Mutating a minibinder against a cytidine deaminase

The target is cytidine deaminase from Halostagnicola.

Target sequence: MNDETLVEMARDVQSKAHVPYSEYQVGAALETAAGDVYVGCNIENANYSNSLHAEEVAIAEAIKEGATEFERIAVSSSRRDGVTPCGMCRQTLAEFCGDDLRVICDEGESTSEYTLGELLPDTITEEMLE

Starting minibinder: WREYLKELEEAIENKDAERQKALVSQLYQQGLISDRVFEKAYMAAVEALENGNDSELLKEAYQILVKYLDQA

Every structure and every effect on binding described here is a computational prediction, not a measurement.

What does Q29->F + F38->S do to affinity for the target? It is predicted to reduce it sharply. The binder's Q29, on its second helix, hydrogen bonds to target S15 and the backbone of D12, while its F38, on the third helix, rests against target M9 and D12. Phenylalanine cannot make those bonds, and serine offers little nonpolar surface. The variant has no reliable modelled placement, so either loss could be responsible, and the starting design stays.

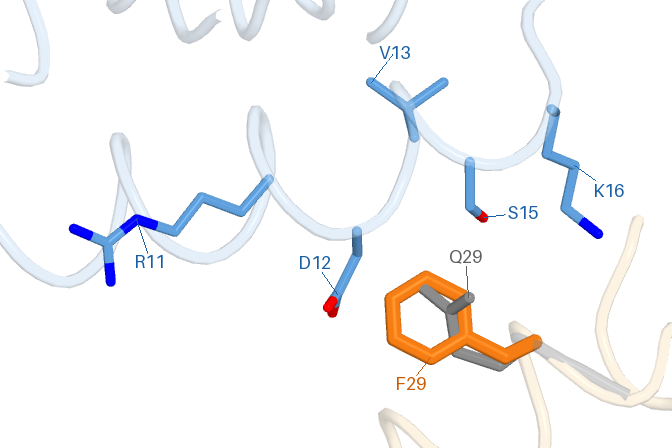
Q29->F overlaid on the starting pose, with the old side chain in gray, the new one in orange and target residues, including D12 and S15, in blue. The close-ups each come from a single predicted structure, whose polar contacts are dashed; the description keeps to bonds found in a majority of the models.

Should K21->N + F38->M be avoided? Yes, predicted binding drops steeply. The binder's K21, on the second helix, forms a salt bridge with target E8 that neutral asparagine cannot replace. Methionine keeps position 38 hydrophobic but trades a flat ring for a flexible chain. With no trustworthy complex to inspect, the effects cannot be separated, and neither mutation is kept.

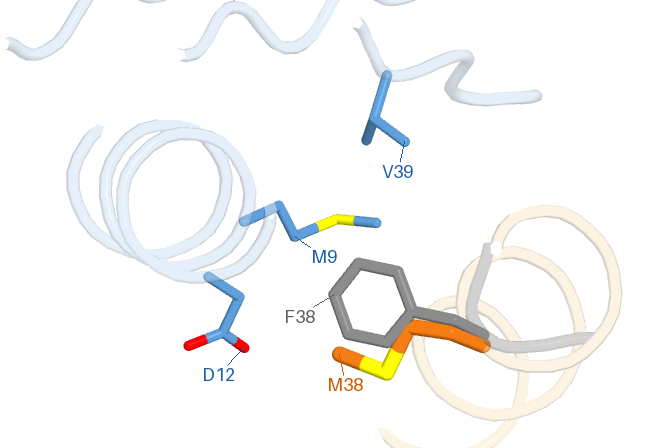
F38->M overlaid on the starting pose, near target M9, D12 and V39.

Would D35->E + R36->K hurt how this binder sticks to the target? Yes, it is predicted to hurt badly. Both residues are on the binder's third helix, where D35 leans on target V39 and R36 only grazes V37, Y38, E61 and E65. Both swaps preserve charge, yet the variant finds no dependable position. The contacts do not explain so large a loss, and the pair is dropped.

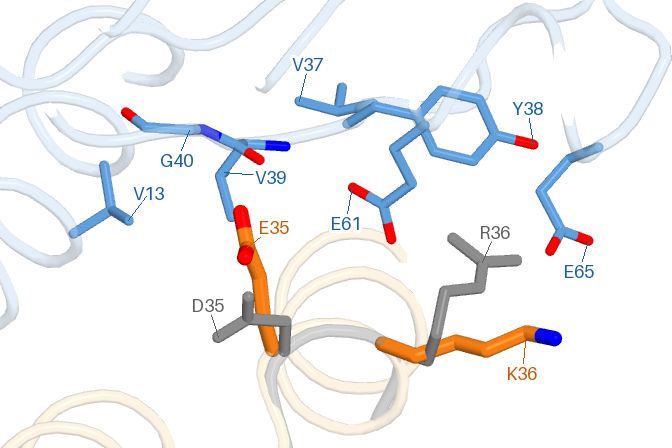
D35->E + R36->K overlaid on the starting pose, near target V37, Y38, V39 and E61.

Is this binder improved by E39->L + E50->V? It appears not; modelled binding is much worse. The binder's E39 lies along a target strand at V37, Y38 and V39, hydrogen bonding to the backbone of V39. Its E50, further along the third helix, brushes target M1 and N2. Leucine removes a negative charge close to target E61 but also gives up the hydrogen bond, which may be part of the cost. The binding mode becomes uncertain, and both mutations are discarded.

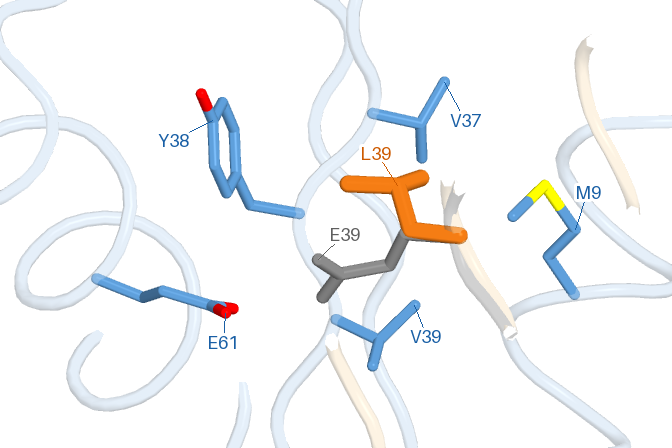
E39->L overlaid on the starting pose, beside target V37, Y38, V39 and E61.

Is the Y42->S + E50->L variant going to bind the target worse? Yes, far worse by prediction. The binder's Y42 reaches from the third helix to hydrogen bond with target E8 and press against M9. Serine has a hydroxyl too, but probably lacks the reach for either job, and leucine makes position 50 nonpolar. No convincing complex emerges, so the starting design stands.

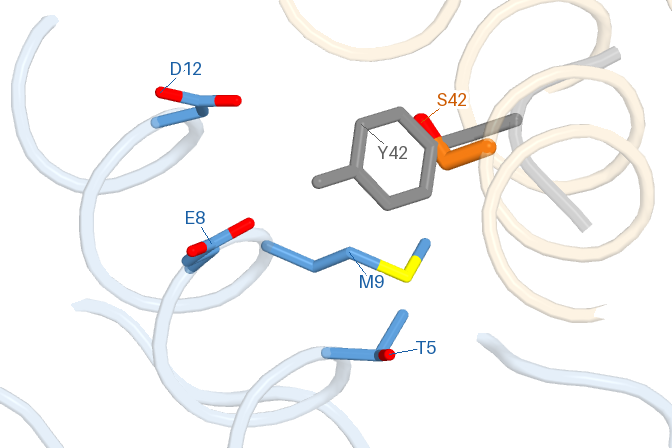
Y42->S with target T5, E8, M9 and D12.

What happens to affinity with S25->K + Q29->R? The computed affinity falls a long way. On the binder's second helix, S25 and Q29 both hydrogen bond to target D12. Positive charges near an aspartate sound attractive, but two long side chains a turn apart may crowd each other, and the short serine bond is gone. That is only a guess, since the variant cannot be placed with confidence. It is set aside.

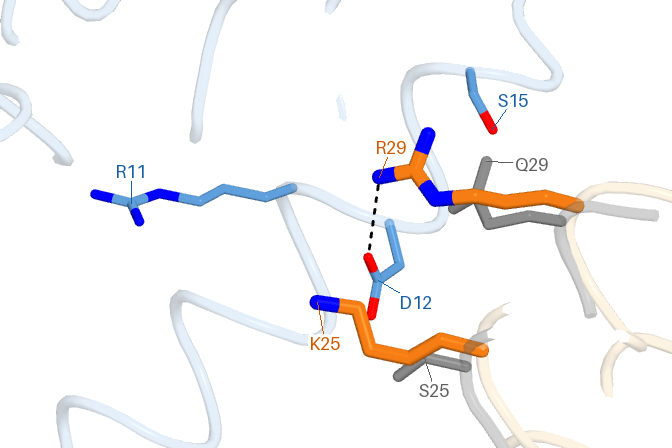
S25->K + Q29->R with target R11, D12 and S15.

Is Y42->G + V46->L a pair to avoid? Yes, binding is expected to drop heavily. Glycine removes the binder side chain that meets target E8 and M9, and it tends to destabilize helices. One turn along, the binder's V46 sits against target T5, where leucine would need more room. The modelled pose is unreliable and the pair is rejected, the second such result without the tyrosine at 42.

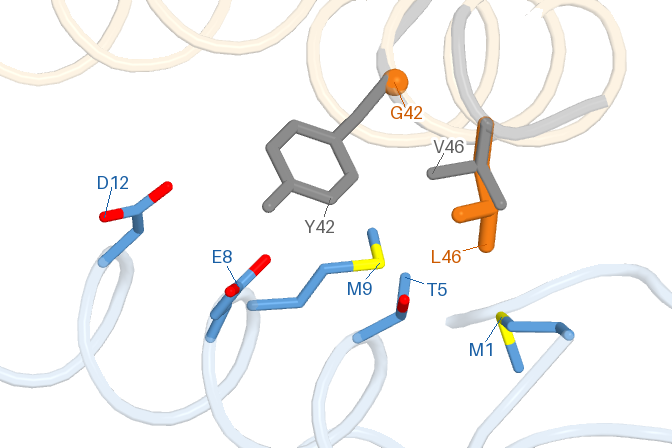
Y42->G + V46->L overlaid on the starting pose, near target T5, E8 and M9.

Would V46->M + E50->F weaken the binder's hold? Yes, the prediction is a much weaker hold. These mutations put larger hydrophobic groups where the binder's third helix passes target T5, M1 and N2. The extra bulk may not fit at this partly polar end of the site, though there is no credible new pose to confirm it. The starting design remains the best design so far.

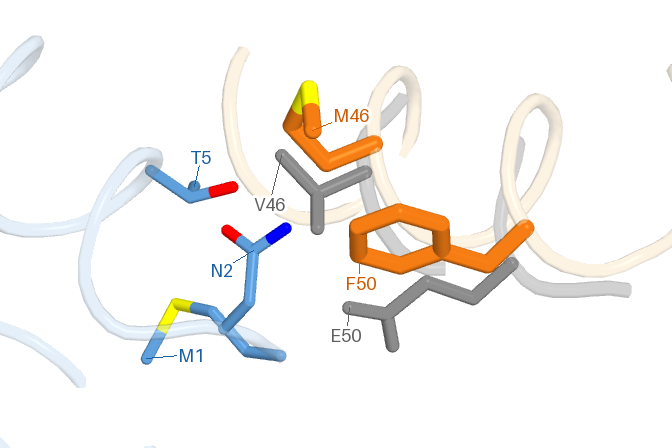
V46->M + E50->F with target M1, N2 and T5.

Does F38->Y + E39->H improve the binder? It appears not; predicted binding worsens, though less drastically than in earlier rounds. Tyrosine keeps the ring that meets target M9 and D12 and adds a hydroxyl. Histidine removes the negative charge near target E61 but puts a rigid ring against the strand. The new contacts are too uncertain to show which matters, and the pair is not adopted.

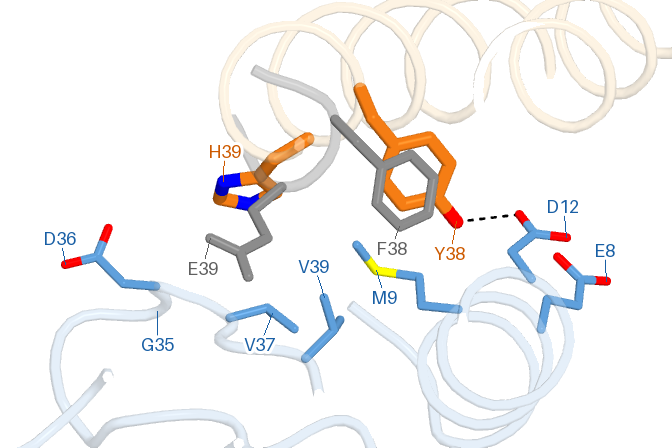
F38->Y + E39->H with target M9, D12, V37 and V39.

Will the F38->R + M43->V variant bind worse? Yes, it is computed to be far worse. Arginine at binder position 38 could in principle pair with target D12, but it replaces an aromatic ring with a charged chain beside hydrophobic M9. Valine shortens the binder's M43, which touches target M1, M9 and V37 from the third helix. The variant has no well-defined placement and is dropped.

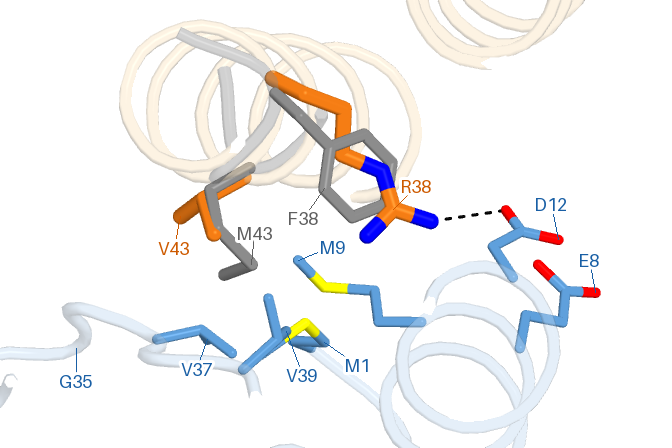
F38->R + M43->V with target M1, M9, D12 and V37.

How does Y28->F + F38->M change affinity? It lowers the predicted affinity greatly. The binder's Y28, on the second helix, lies over target D12, V13 and K16, and phenylalanine removes only its hydroxyl. The pose is again unresolved and the pair discarded. Suspicion falls on position 38, where every non-aromatic replacement has come with a large loss.

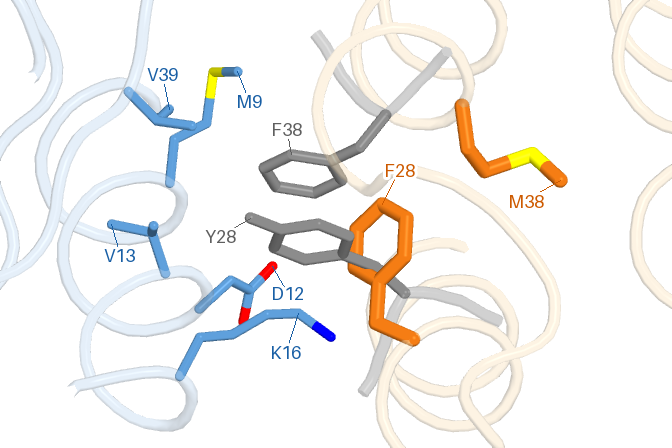
Y28->F + F38->M overlaid on the starting pose, near target M9, D12, V13 and K16.

Should Q29->R + E39->S be avoided? No, it boosts predicted binding, and this becomes the best design so far. The binder's R29 trades glutamine's hydrogen bonds for a salt bridge and close contact with target D12. Its S39 gives up glutamate's broad contact with the strand but hydrogen bonds to the backbone of target V37, with no negative charge near E61. The binder's Y42 also gains contact with target T5.

Either mutation could drive the gain. Leucine and histidine also removed the charge at 39, so a small hydrogen-bonding residue may be what suits that spot. The earlier loss with Q29->R probably owed something to its partner, S25->K.

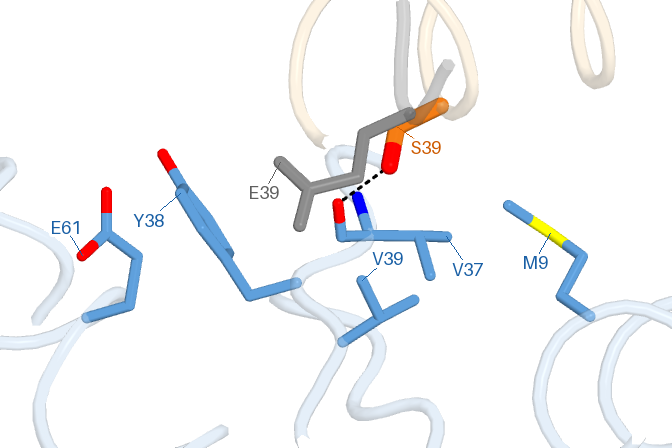
E39->S with target V37, Y38, V39 and E61.

Would F38->Y + V46->A hurt how the binder sticks? No, the prediction is that it helps, and both mutations are carried forward. The binder's Y38 keeps the ring against target M9 and D12 and adds a hydrogen bond to D12. Its A46 still reaches target T5, and its E50 gains a hydrogen bond to the backbone of target N2, perhaps because alanine lets the helix sit closer. The credit cannot be divided, but the earlier setback with F38->Y may reflect E39->H or the different background.

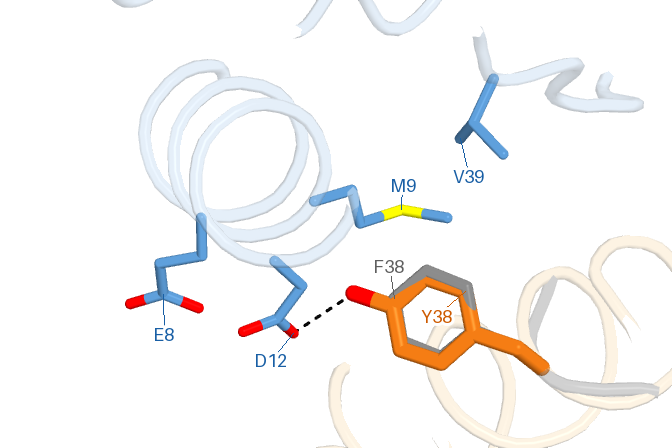
F38->Y with target E8, M9, D12 and V39.

Is the binder improved by R36->S + E50->D? It appears not; predicted binding hardly changes. By now the binder's R36 hydrogen bonds to the backbone of target V37 and touches target Y38, while its E50 touches M1 and hydrogen bonds to N2. Serine loses steady contact, and the shorter aspartate only skims N2. These contacts seem dispensable here, but nothing is gained, so R36 and E50 stay.

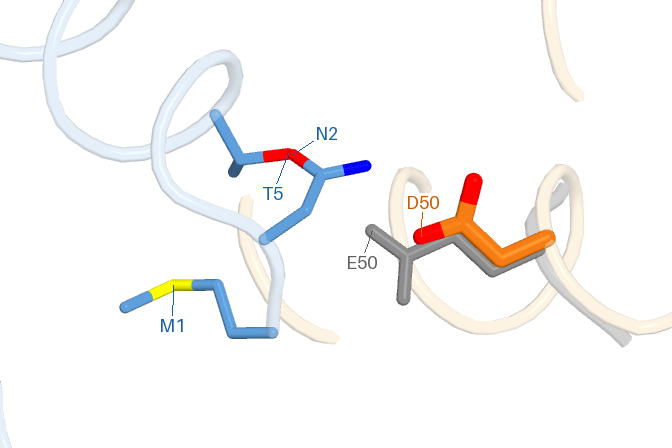
E50->D with target M1, N2 and T5.

Is the M43->V + Q63->E variant going to bind worse? No, it is expected to bind better, and it becomes the best design so far. The binder's V43 meets the same target residues as methionine did, M1, M9 and V37, while position 63, on the fourth helix, stays clear of the target. A compact, less flexible side chain may suit this hydrophobic patch, but the contacts do not explain the gain or exclude a role for E63. The result does make F38->R the likelier culprit in the earlier round with M43->V.

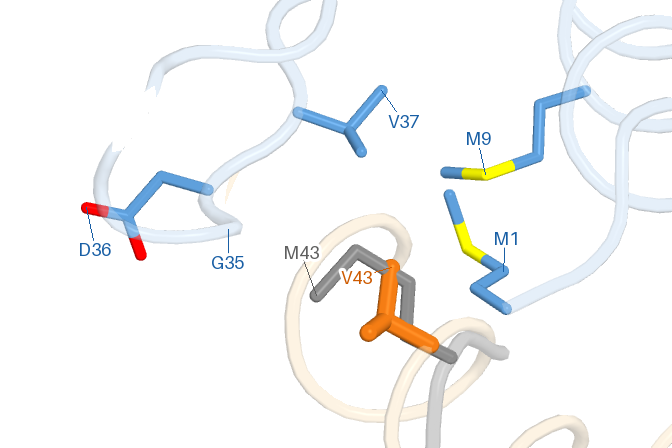
M43->V with target M1, M9 and V37.

What does Y28->K + E50->L do to affinity? The modelled affinity drops sharply, and neither mutation is kept. Lysine removes the binder's ring from target D12, V13 and K16 and brings a positive charge near that target lysine. Leucine cannot reproduce the side-chain hydrogen bonds that binder E50 now makes at target M1 and N2. The variant has no reliable pose, but since shortening E50 was tolerated, the lost ring or the new hydrophobic group at 50 seems a likelier cause than those bonds alone.

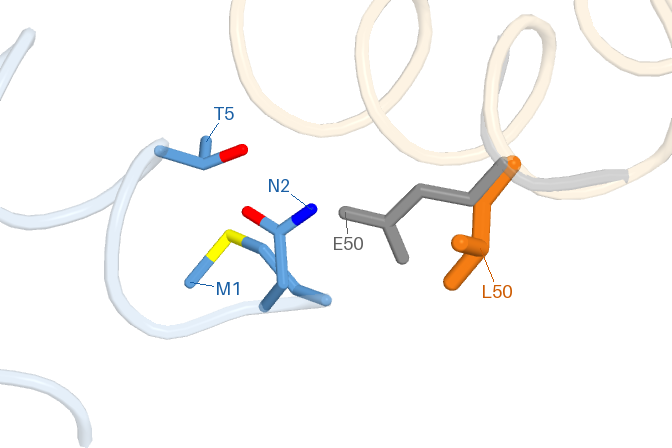
Y28->K's partner mutation, E50->L, overlaid on the earlier design's pose near target M1, N2 and T5.

Should Y28->F + A72->Q be avoided? No, predicted binding improves, and both join the best design so far. The binder's F28 covers target D12, V13 and K16 just as tyrosine did, and its main chain keeps a hydrogen bond to K16, so the hydroxyl looks unnecessary. Position 72, at the binder's tail, makes no lasting contact before or after. The contacts leave the gain unexplained, though it points to F38->M as the trouble in the earlier pairing with Y28->F.

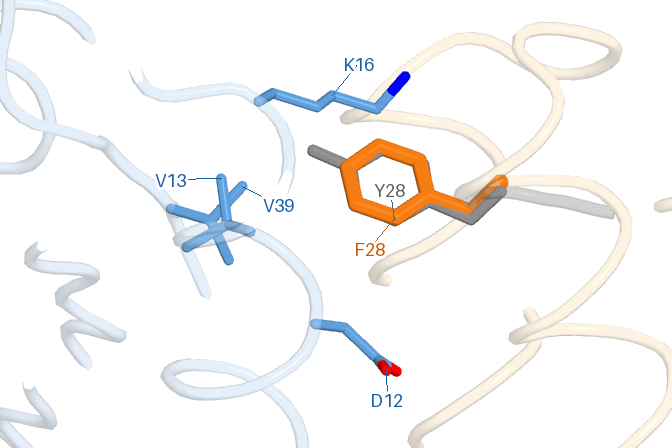
Y28->F with target D12, V13, K16 and V39.

Would K21->R + V24->I hurt binding? No, it is predicted to have no real effect. The binder's R21 loses lysine's salt bridge with target E8 and only grazes T5, while neighboring position 24 has no stable contact as valine or isoleucine. The binder's Y42 also loses its hold on target E8. Those contacts seem less important in this design than they look, but with no gain the pair is left out.

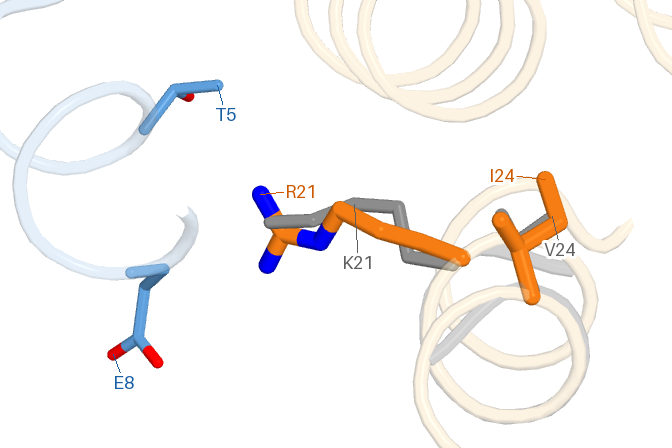
K21->R + V24->I with target T5 and E8.

Is the binder improved by E13->R + D70->R? It appears not; computed binding stays about the same. These charge reversals sit on the binder's first and fourth helices, and neither position engages the target before or after. Added positive charge away from the interface seems to offer little, and the mutations are not kept.

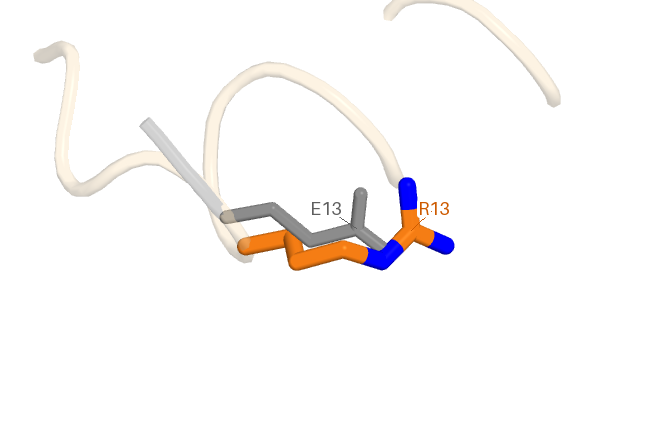
E13->R, with no target residue close enough to be drawn.

The best design overall carries Y28->F + Q29->R + F38->Y + E39->S + M43->V + V46->A + Q63->E + A72->Q. It is predicted to bind far better than the starting design, with a confidently modelled interface.

Final minibinder: WREYLKELEEAIENKDAERQKALVSQLFRQGLISDRVYSKAYVAAAEALENGNDSELLKEAYEILVKYLDQQ

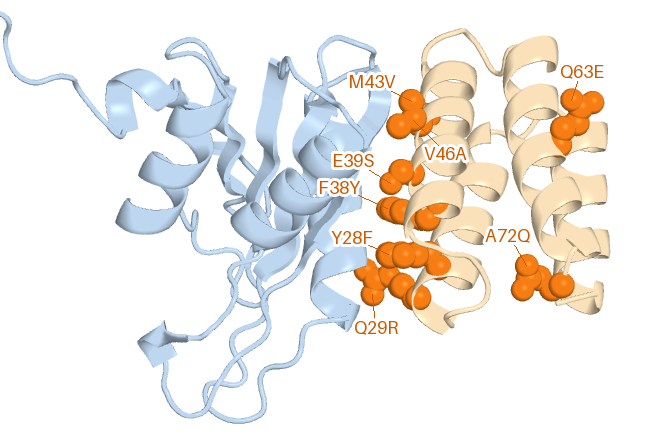
The final complex, with the target in pale blue, the binder in pale orange and side chains that differ from the start as orange spheres.

The predictions favor a binder whose second and third helices cover the target helix from T5 to K16 and the adjacent strand from V37 to V39. Target D12 is the polar hub, met by a short serine at binder position 25, an arginine at 29 and a tyrosine hydroxyl at 38. Aromatic rings supply much of the packing: phenylalanine at 28 over target V13 and K16, and tyrosines at 38 and 42 against target M9.

Elsewhere on the binder's third helix, the favored side chains are small: serine at 39 to hydrogen bond with the strand backbone, valine at 43 for the patch of target M1, M9 and V37, and alanine at 46 against target T5. An acidic residue at 50 suits the target's N-terminus, although its hydrogen bonds, like those of binder R36 and the salt bridge from binder K21, can be lost at little predicted cost.

The predictions argue against removing the rings at binder positions 28, 38 or 42, against bulkier residues at 46, and against leucine or histidine at 39, lysine at 25 or hydrophobic residues at 50. Because every mutation was tried with a partner, these preferences remain inferences. Several mutations in the final design first appeared in losing pairs, so one poor prediction is weak grounds for ruling a residue out.